User: What is the target, and where does the antibody sit on it?

Advisor: It is the bacterial biotin carboxyl carrier protein of acetyl-CoA carboxylase. The site combines a proline-rich loop with neighbouring strands and turns.

User: Here is the target: MVGTFYSAPEPGADPYVKAGSRVAAGQVVCIIEAMKIMNEIEAEVAGLVREVCVENAQPVEFGQPLFRVDPHG
And the starting Fv: VH: QVQLQESGPGLVKPSETLSLTCTVSGGSISNYFRSWVRQPPGKGLEWIGYILYAGLTYYNPSLKSRLTISVDMSKSQFSLTLSSATAADTAVYYCARGGTGSLRNVLYYWGQGTLVTVSS VL: DIVMTQSPLSLPVTPGEPASISCRSSQSLLGYGDYYYLAWYLQKPGQSPQLLIYLASNRASGVPDRFSGSGSGTDFTLKISRVEAEDVGVYYCMQNVRGPYTFGQGTRLEIK

Predicted starting complex, target first:
């Protein structure tokens, strides 16, 4: 984990990012809730989001890809 | 420590645009909920909206048609504009910023507040 | 919109005695992580509001332990075990489970 992926900052809000979004390094792109801790996950590199690999509120595991980002896109 | 300060005109004429800026010092402005709240004199608090970064905003539906919240990262500022002001917009306006994690979307840091009066 | 209703709206208290404020929401405040997204703020006379409680029951940094929050679903309570003079002001509950965030009407706590 293992945790729960949240694509939006809160229920009912627009997602942080979607396919076609441009992100900056350090920008929050999702929340992973694990062990009652809400972890805001930041983009490591700037780029164009090609894919959001996980649906909102779904479990995720260690090493599972969350986003595909094109740093040259 | 993190400090927030509202600035802008204290008097706005009816039908004109109310405009305020919040300056954040002693901490980062990026990756936080940045919110506006208002309080008419002698009345309760009304939440206006937040911005996380450009393009990720949520506005109170009661104000949405007249409201813009924006951020300027280079100046460590975020701003509020409310077009077509009326007397009902007279209030003390507060800016606020969230914390991290479980505190991300509570109003953790508050500015001192600034009174804006909408009057002829 | 989620409507937040506080009671009482006015609360005169003798120093050293307990106080209790109720907050009810028109919808469940259950959100991410299965927490209840209910916060309490105190606005002392002439000051900006300050956060007291978040996620229904967690005290914010620097808040005395005489303040406690509880509740679940749609019913929440703020308790002050022994009221002090510095506790005077208006208490607001707020839901932050989803936008628009909404406040209760406020409870004015006064020393009688």
């Amino acid at each position: 984990m293992v945790g729960t992926f949240y694509s939006a900052p809160e229920p009912g809000a627009d997602p942080y990012v979607k396919a076609g979004s441009r992100v900056a390094a350090g920008q929050v792109v999702c929340i992973i809730e694990a062990m009652k801790i809400m972890n805001e996950i930041e983009a490591e590199v700037a780029g164009l989001v090609r894919e959001v690999c996980v649906e909102n509120a779904q479990p995720v595991e260690f090493g599972q890809p969350l986003f595909r980002v094109d740093p040259h896109g | 420590q993190v400090q927030l300060q509202e600035s802008g005109p204290g008097l706005v004429k009816p039908s004109e645009t109310l405009s305020l800026t919040c300056t954040v010092s002693g901490g980062s402005i990026s990756n936080y909920f940045r919110s506006w709240v208002r309080q008419p004199p002698g009345k309760g608090l009304e939440w206006i909206g937040y911005i996380l970064y450009a393009g990720l905003t949520y506005y109170n539906p009661s104000l949405k048609s007249r409201l813009t919240i924006s951020v300027d990262m280079s100046k460590s500022q975020f701003s509020l504009t409310l077009s077509s002001a009326t007397a009902a917009d007279t209030a003390v306006y507060y800016c606020a910023r969230g914390g991290t994690g479980s505190l991300r979307n509570v109003l953790y840091y508050w500015g001192q507040g600034t009174l804006v009066t909408v009057s002829s | 919109d989620i409507v937040m209703t506080q009671s009482p709206l006015s609360l005169p208290v003798t120093p050293g005695e307990p106080a209790s404020i109720s907050c009810r929401s028109s919808q469940s405040l259950l959100g991410y992580g299965d927490y209840y997204y209910l916060a309490w703020y105190l606005q002392k006379p002439g000051q900006s509001p300050q956060l007291l409680i978040y996620l229904a029951s967690n005290r914010a940094s620097g808040v005395p332990d005489r303040f406690s929050g509880s509740g679940s679903g749609t019913d929440f309570t703020l308790k002050i075990s022994r009221v002090e003079a510095e506790d005077v002001g208006v208490y607001y509950c707020m839901q932050n489970v989803r936008g628009p965030y909404t406040f209760g009407q406020g409870t004015r706590l006064e020393i009688k």

Advisor: Numbering is sequential along each chain. HC and LC mark the antibody's heavy and light chains; other residues are the target's. All structures and binding effects here are computed estimates, not measurements.

User: Tell me plainly whether HC Tyr53Phe/HC Arg104His/LC Tyr35Met helps or harms predicted binding.

Advisor: It harms it greatly, so the start remains the baseline. Originally, HC Tyr53, HC Arg104 and LC Tyr35 hydrogen-bond to the backbone of target Tyr16, Pro9 and Lys36, respectively. The replacements probably cannot keep those bonds, but the candidate has no reliable placement to check.

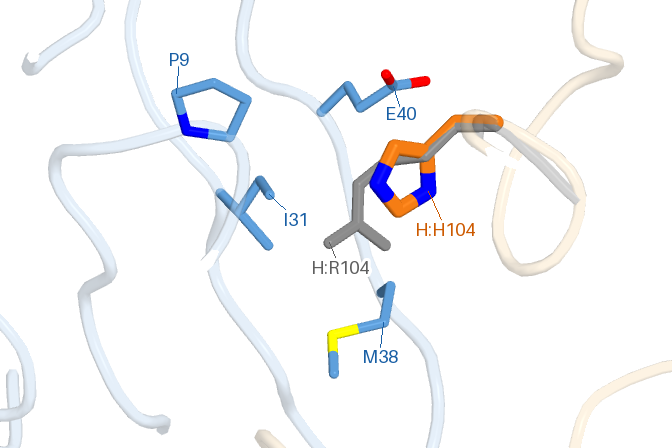
HC Arg104His laid onto the baseline pose near target Pro9, Ile31 and Glu40, with the old side chain gray, the new orange and the target blue. In every panel, a dashed line is a polar contact in that particular model; the discussion ignores those that don't recur across predictions.

User: Is binding lost with HC Tyr53Arg/HC Gly55Glu/HC Asn105Thr?

Advisor: No, a gain is predicted, and this becomes the baseline. In CDR-H2, HC Arg53 keeps tyrosine's backbone bond to target Tyr16 and adds one to Val28, as suits a long hydrogen-bond donor. HC Glu55 grazes Gln27, HC Thr105 gives up asparagine's bond to Glu10, and HC Arg104 gains a salt bridge with Glu40. No mutation can be credited alone.

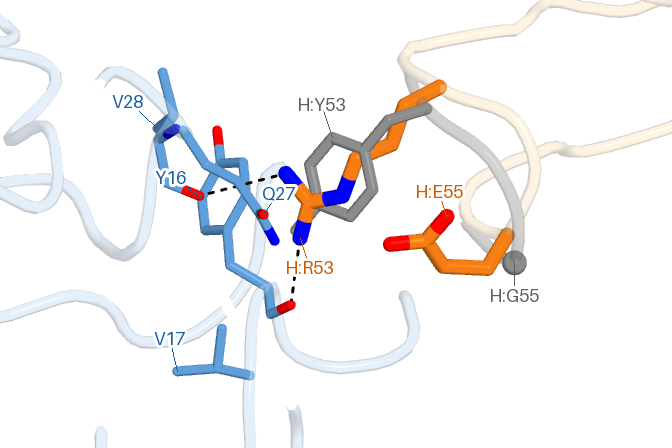
HC Tyr53Arg/HC Gly55Glu beside target Tyr16, Gln27 and Val28.

User: True or false: LC Tyr32Phe/LC Tyr35Gln/LC Gly99His makes a weaker binder.

Advisor: True, much weaker in the prediction, and the baseline stays. In CDR-L1, LC Tyr32 lies across target Tyr6, the Ala8–Pro11 loop, Ile31 and Met38, bonding to the Ala8 and Glu10 backbone. Phenylalanine lacks its hydroxyl, which may matter. LC Tyr35's contacts with Lys36 and LC Gly99's bond to Glu10 are also at stake, but the new arrangement is uncertain.

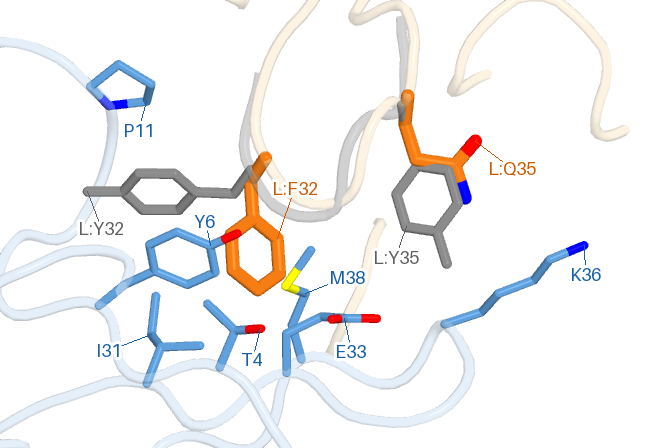
LC Tyr32Phe/LC Tyr35Gln laid onto the baseline pose near target Tyr6, Pro11, Lys36 and Met38.

User: Should HC Asn31Met/HC Tyr50Arg/LC Tyr32Arg be avoided?

Advisor: Yes, predicted binding drops steeply, so it is set aside. Methionine cannot reproduce HC Asn31's side-chain hydrogen bonding near target Gly26 and Glu42. The arginines replace HC Tyr50, which bonds to Glu10, and LC Tyr32's broadly seated ring. With no trustworthy pose, the cause stays unresolved.

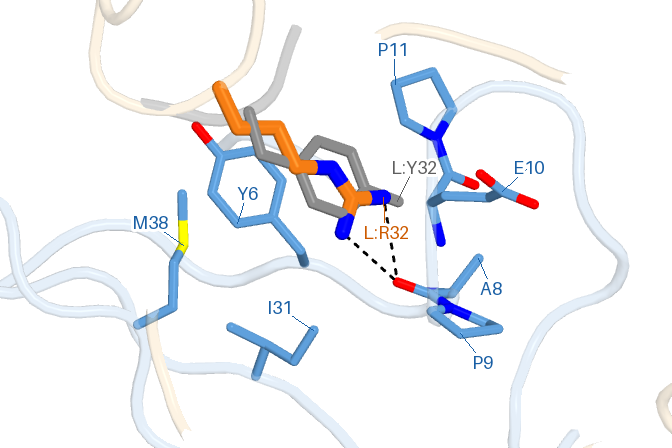
LC Tyr32Arg with target Tyr6, Ala8–Pro11 and Met38.

User: Does HC Arg53Phe/HC Ser102Gly/HC Arg104Glu help or harm?

Advisor: The prediction shows severe harm, leaving the baseline unchanged. HC Ser102 only skims target Lys36, but phenylalanine cannot make HC Arg53's backbone bonds. In CDR-H3, glutamate would turn HC Arg104's attraction to Glu40 into repulsion. That is inference, since the candidate finds no convincing position.

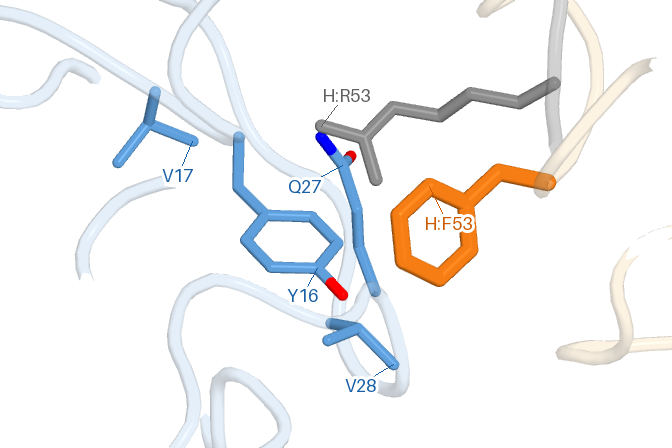
HC Arg53Phe laid onto the baseline pose near target Tyr16, Gln27 and Val28.

User: Is binding lost with HC Arg53Tyr/LC Tyr32Trp/LC Gly99Ser?

Advisor: Yes, modelled binding declines sharply, and the baseline holds. HC Tyr53 touches target Tyr16 and Gln27 without arginine's backbone bonds. LC Trp32 covers the proline loop but loses tyrosine's hydrogen bonds and Met38 contact. LC Ser99 adds a bond to Glu10, apparently too little to compensate.

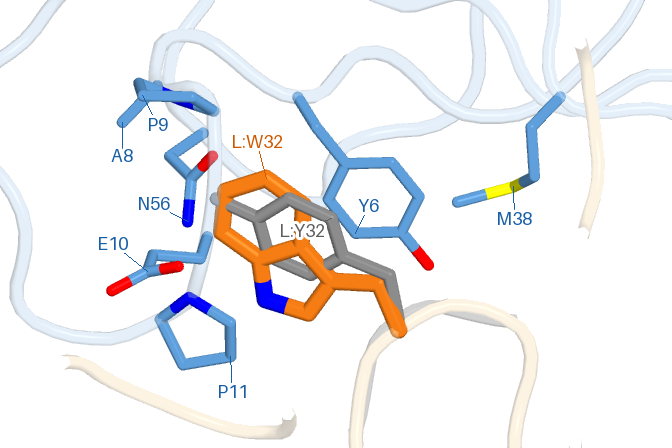
LC Tyr32Trp with target Tyr6, Ala8–Pro11 and Met38.

User: True or false: HC Tyr50Trp/HC Arg104Val/LC Gly99Glu weakens binding.

Advisor: True, it is expected to be far weaker and is dropped. Valine lacks HC Arg104's reach and charge toward target Pro9 and Glu40. Tryptophan removes the HC Tyr50 hydroxyl facing Glu10, while LC Glu99 would put an acid beside that same acid. No dependable pose separates these possibilities.

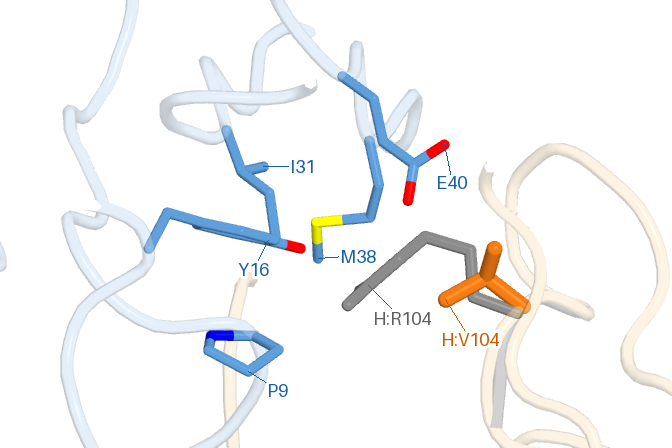
HC Arg104Val laid onto the baseline pose near target Pro9, Ile31 and Glu40.

User: Should LC Tyr35Trp/LC Gly99Ser/LC Tyr101His be avoided?

Advisor: No, it boosts predicted binding and becomes the baseline. LC Trp35 rests against target Lys36, though without tyrosine's backbone bond or Met38 contact. In CDR-L3, LC Ser99 adds a hydrogen bond to Glu10 and LC His101 preserves one. HC Tyr58 also gains contacts with Ala13 and Asp14, so the benefit's source is unclear.

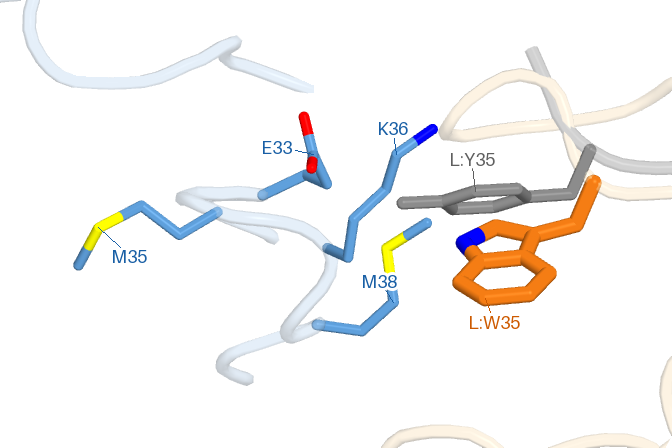
LC Tyr35Trp near target Glu33, Lys36 and Met38.

User: Plainly, does HC Asn31Tyr/LC Gly33Ser/LC Trp35His help or harm?

Advisor: It harms computed binding considerably, so the baseline stands. HC Tyr31 lies along target Gly26–Val28 but loses asparagine's bond to Gly26, and HC Arg53 loses its bond to Val28. LC His35 scarcely reaches Lys36. These losses seem to outweigh LC Ser33's new bonds to Glu33 and Lys36.

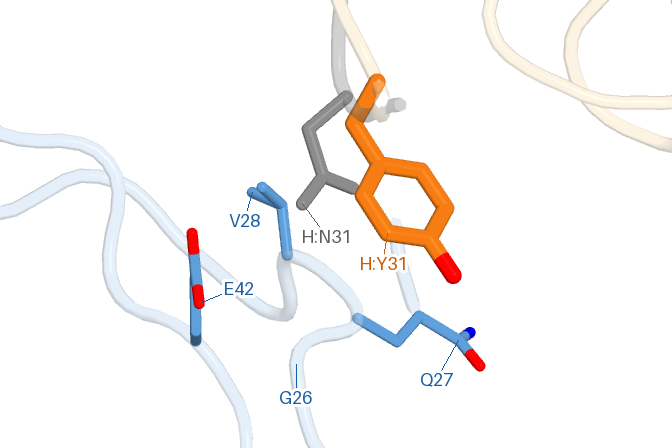
HC Asn31Tyr beside target Gly26, Gln27 and Val28.

User: Is binding lost with HC Gly101Asn/LC Ser99Arg?

Advisor: No, it is predicted to be preserved, and the baseline stays. HC Asn101 makes firmer contact with target Met38 and bonds to Glu40. LC Arg99 trades serine's Glu10 bonds for one to the Gly12 backbone. Lost CDR-H2 contacts with Pro9, Ala13 and Tyr16 may cancel the gains.

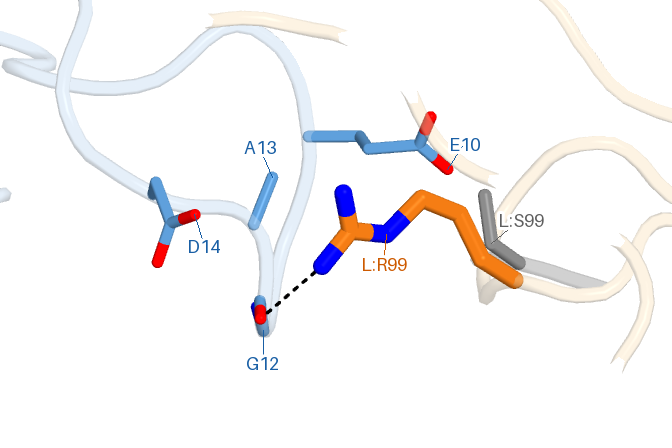
LC Ser99Arg near target Glu10, Gly12 and Ala13.

User: True or false: HC Arg53Lys/LC Tyr32Phe makes a weaker binder.

Advisor: True, predicted binding is much weaker, so it goes no further. HC Lys53 keeps arginine's charge but holds no lasting target contact. LC Phe32 still covers the proline loop, yet loses the bonds to Ala8 and Glu10 and the contacts with Ile31 and Met38. Both substitutions look conservative, but both alter hydrogen-bonding groups.

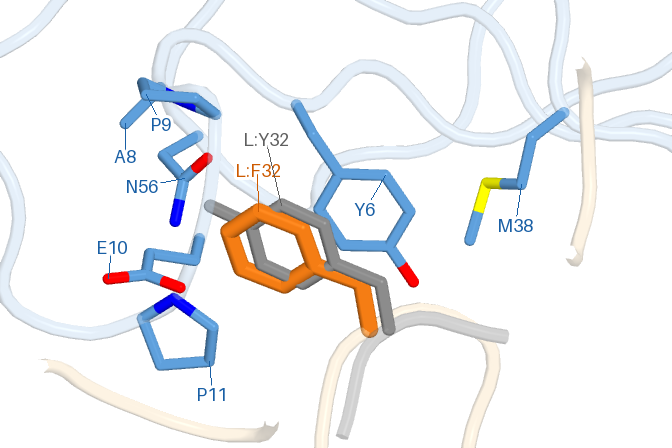
LC Tyr32Phe with target Tyr6, Ala8–Pro11 and Met38.

User: Should HC Asn31His/LC Trp35Glu be avoided?

Advisor: Not necessarily; it is neutral in the model and does not replace the baseline. HC His31 reproduces asparagine's bond to target Gly26 and contact with Val28. LC Glu35 only brushes Lys36 despite their opposite charges, suggesting that tryptophan's close contact there is dispensable.

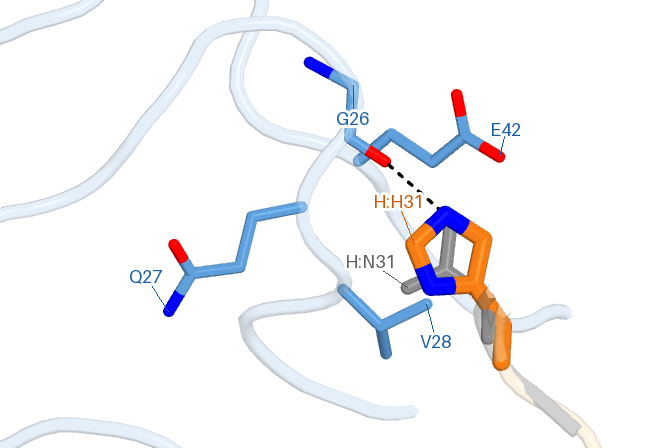
HC Asn31His near target Gly26, Val28 and Glu42.

User: Does HC Arg53His/HC Tyr58Ser/HC Ser102Arg help or harm?

Advisor: Neither, really, by prediction, so the baseline remains. HC His53 touches target Gln27 without arginine's backbone bonds, and HC Ser58 gives up tyrosine's hold on Ala13 and Asp14. HC Arg102's new Met38 contact and HC Gly101's bond to Glu40 may compensate. HC Arg53 thus appears replaceable in some settings.

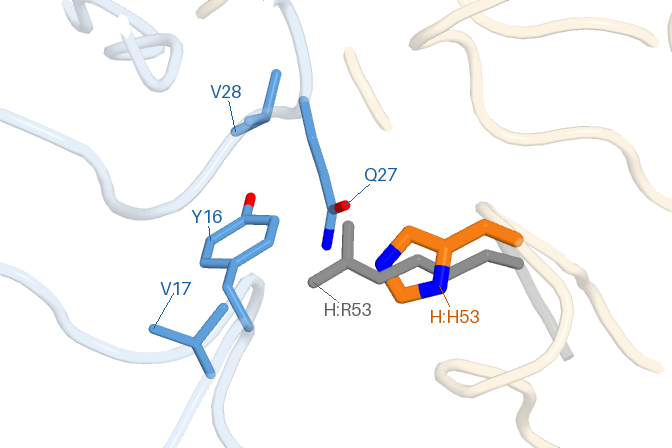
HC Arg53His near target Tyr16, Gln27 and Val28.

User: Is binding lost with HC Tyr58Phe/LC Ser99Gly?

Advisor: No, predicted binding improves, making this the baseline. Yet HC Phe58 loses tyrosine's bonds to target Asp14 and merely grazes Gly12, while the restored LC Gly99 loses the Glu10 bonds. The gains lie elsewhere: HC Asn31 bonds to Glu42, HC Gly101 bonds to Glu40, and LC Tyr32 regains Pro9. The antibody may settle better overall, as local contacts do not explain the result.

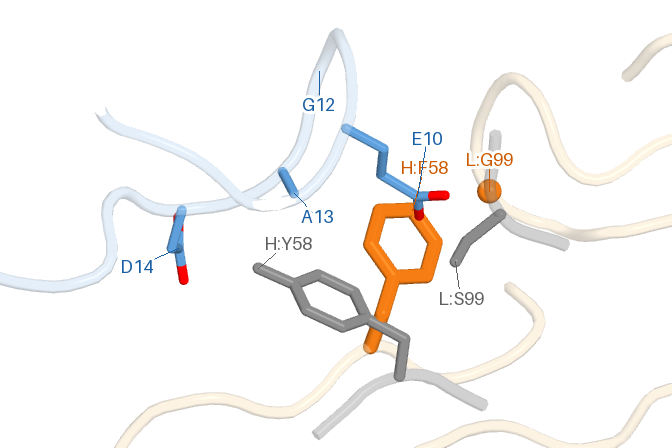
HC Tyr58Phe/LC Ser99Gly near target Glu10, Gly12, Ala13 and Asp14.

User: True or false: HC Tyr50Phe/HC Leu56Glu/LC Tyr32Phe weakens binding.

Advisor: True, the computed loss is large, and the baseline is kept. Without their hydroxyls, HC Phe50 loses its bond to target Glu10, and LC Phe32 its bonds to Ala8 and Glu10. HC Glu56 swaps leucine's nonpolar contacts with Pro9 and Tyr16 for likely repulsion from Asp14.

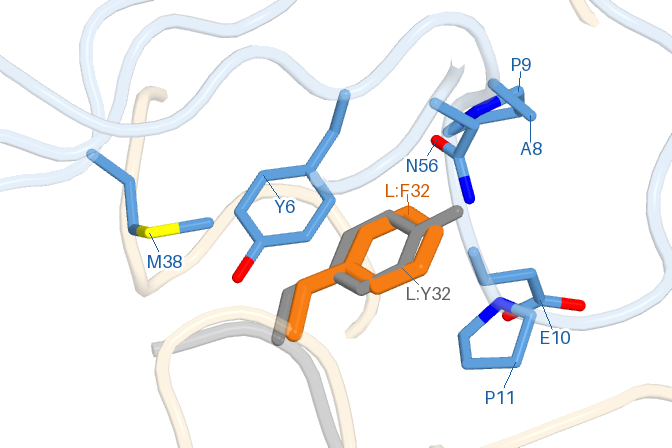
LC Tyr32Phe with target Tyr6, Pro9, Glu10 and Pro11.

User: Which design comes out best?

Advisor: The one carrying HC Tyr53Arg/HC Gly55Glu/HC Tyr58Phe/HC Asn105Thr/LC Tyr35Trp/LC Tyr101His. Its interface is confidently modelled, and it is predicted to bind far better than the start.

Its sequence is: VH: QVQLQESGPGLVKPSETLSLTCTVSGGSISNYFRSWVRQPPGKGLEWIGYILRAELTFYNPSLKSRLTISVDMSKSQFSLTLSSATAADTAVYYCARGGTGSLRTVLYYWGQGTLVTVSS VL: DIVMTQSPLSLPVTPGEPASISCRSSQSLLGYGDWYYLAWYLQKPGQSPQLLIYLASNRASGVPDRFSGSGSGTDFTLKISRVEAEDVGVYYCMQNVRGPHTFGQGTRLEIK

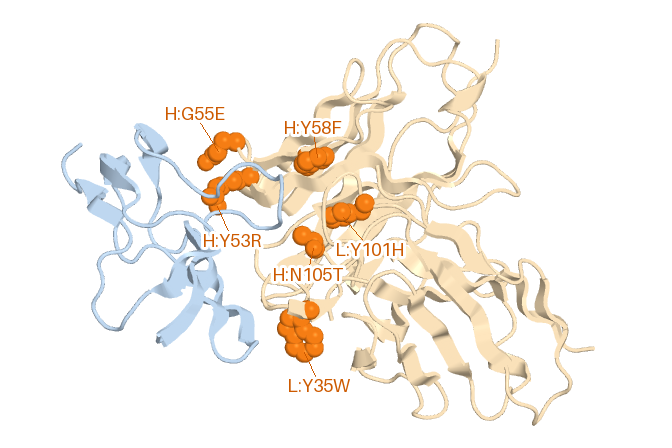
The final complex, with the target pale blue, the antibody pale orange and side chains differing from the start as orange spheres.

User: What does this target want from a binder?

Advisor: The predictions favor nonpolar cover for the target's proline loop, with well-placed hydrogen-bond donors around it. LC Tyr32 supplies both, while HC Phe33 and HC Leu56 lie against Pro9, and HC Tyr50 and LC His101 bond to Glu10. HC Arg104 reaches the Pro9 backbone, Ile31 and Glu40. Every candidate replacing LC Tyr32, HC Tyr50 or HC Arg104 fares much worse, though always alongside other mutations.

Toward target Tyr16 and Gly26–Val28, the predictions favor arginine at HC 53, with histidine tolerated in one combination, and asparagine or histidine at HC 31. Beside target Lys36, LC 35 accommodates tyrosine, tryptophan or glutamate.

They disfavor stripping the hydroxyls from LC Tyr32 and HC Tyr50, treating lysine as equivalent to HC Arg53, and placing acids near target Glu10, Asp14 or Glu40. Extra hydrogen bonds at HC 58 or LC 99 appear unnecessary.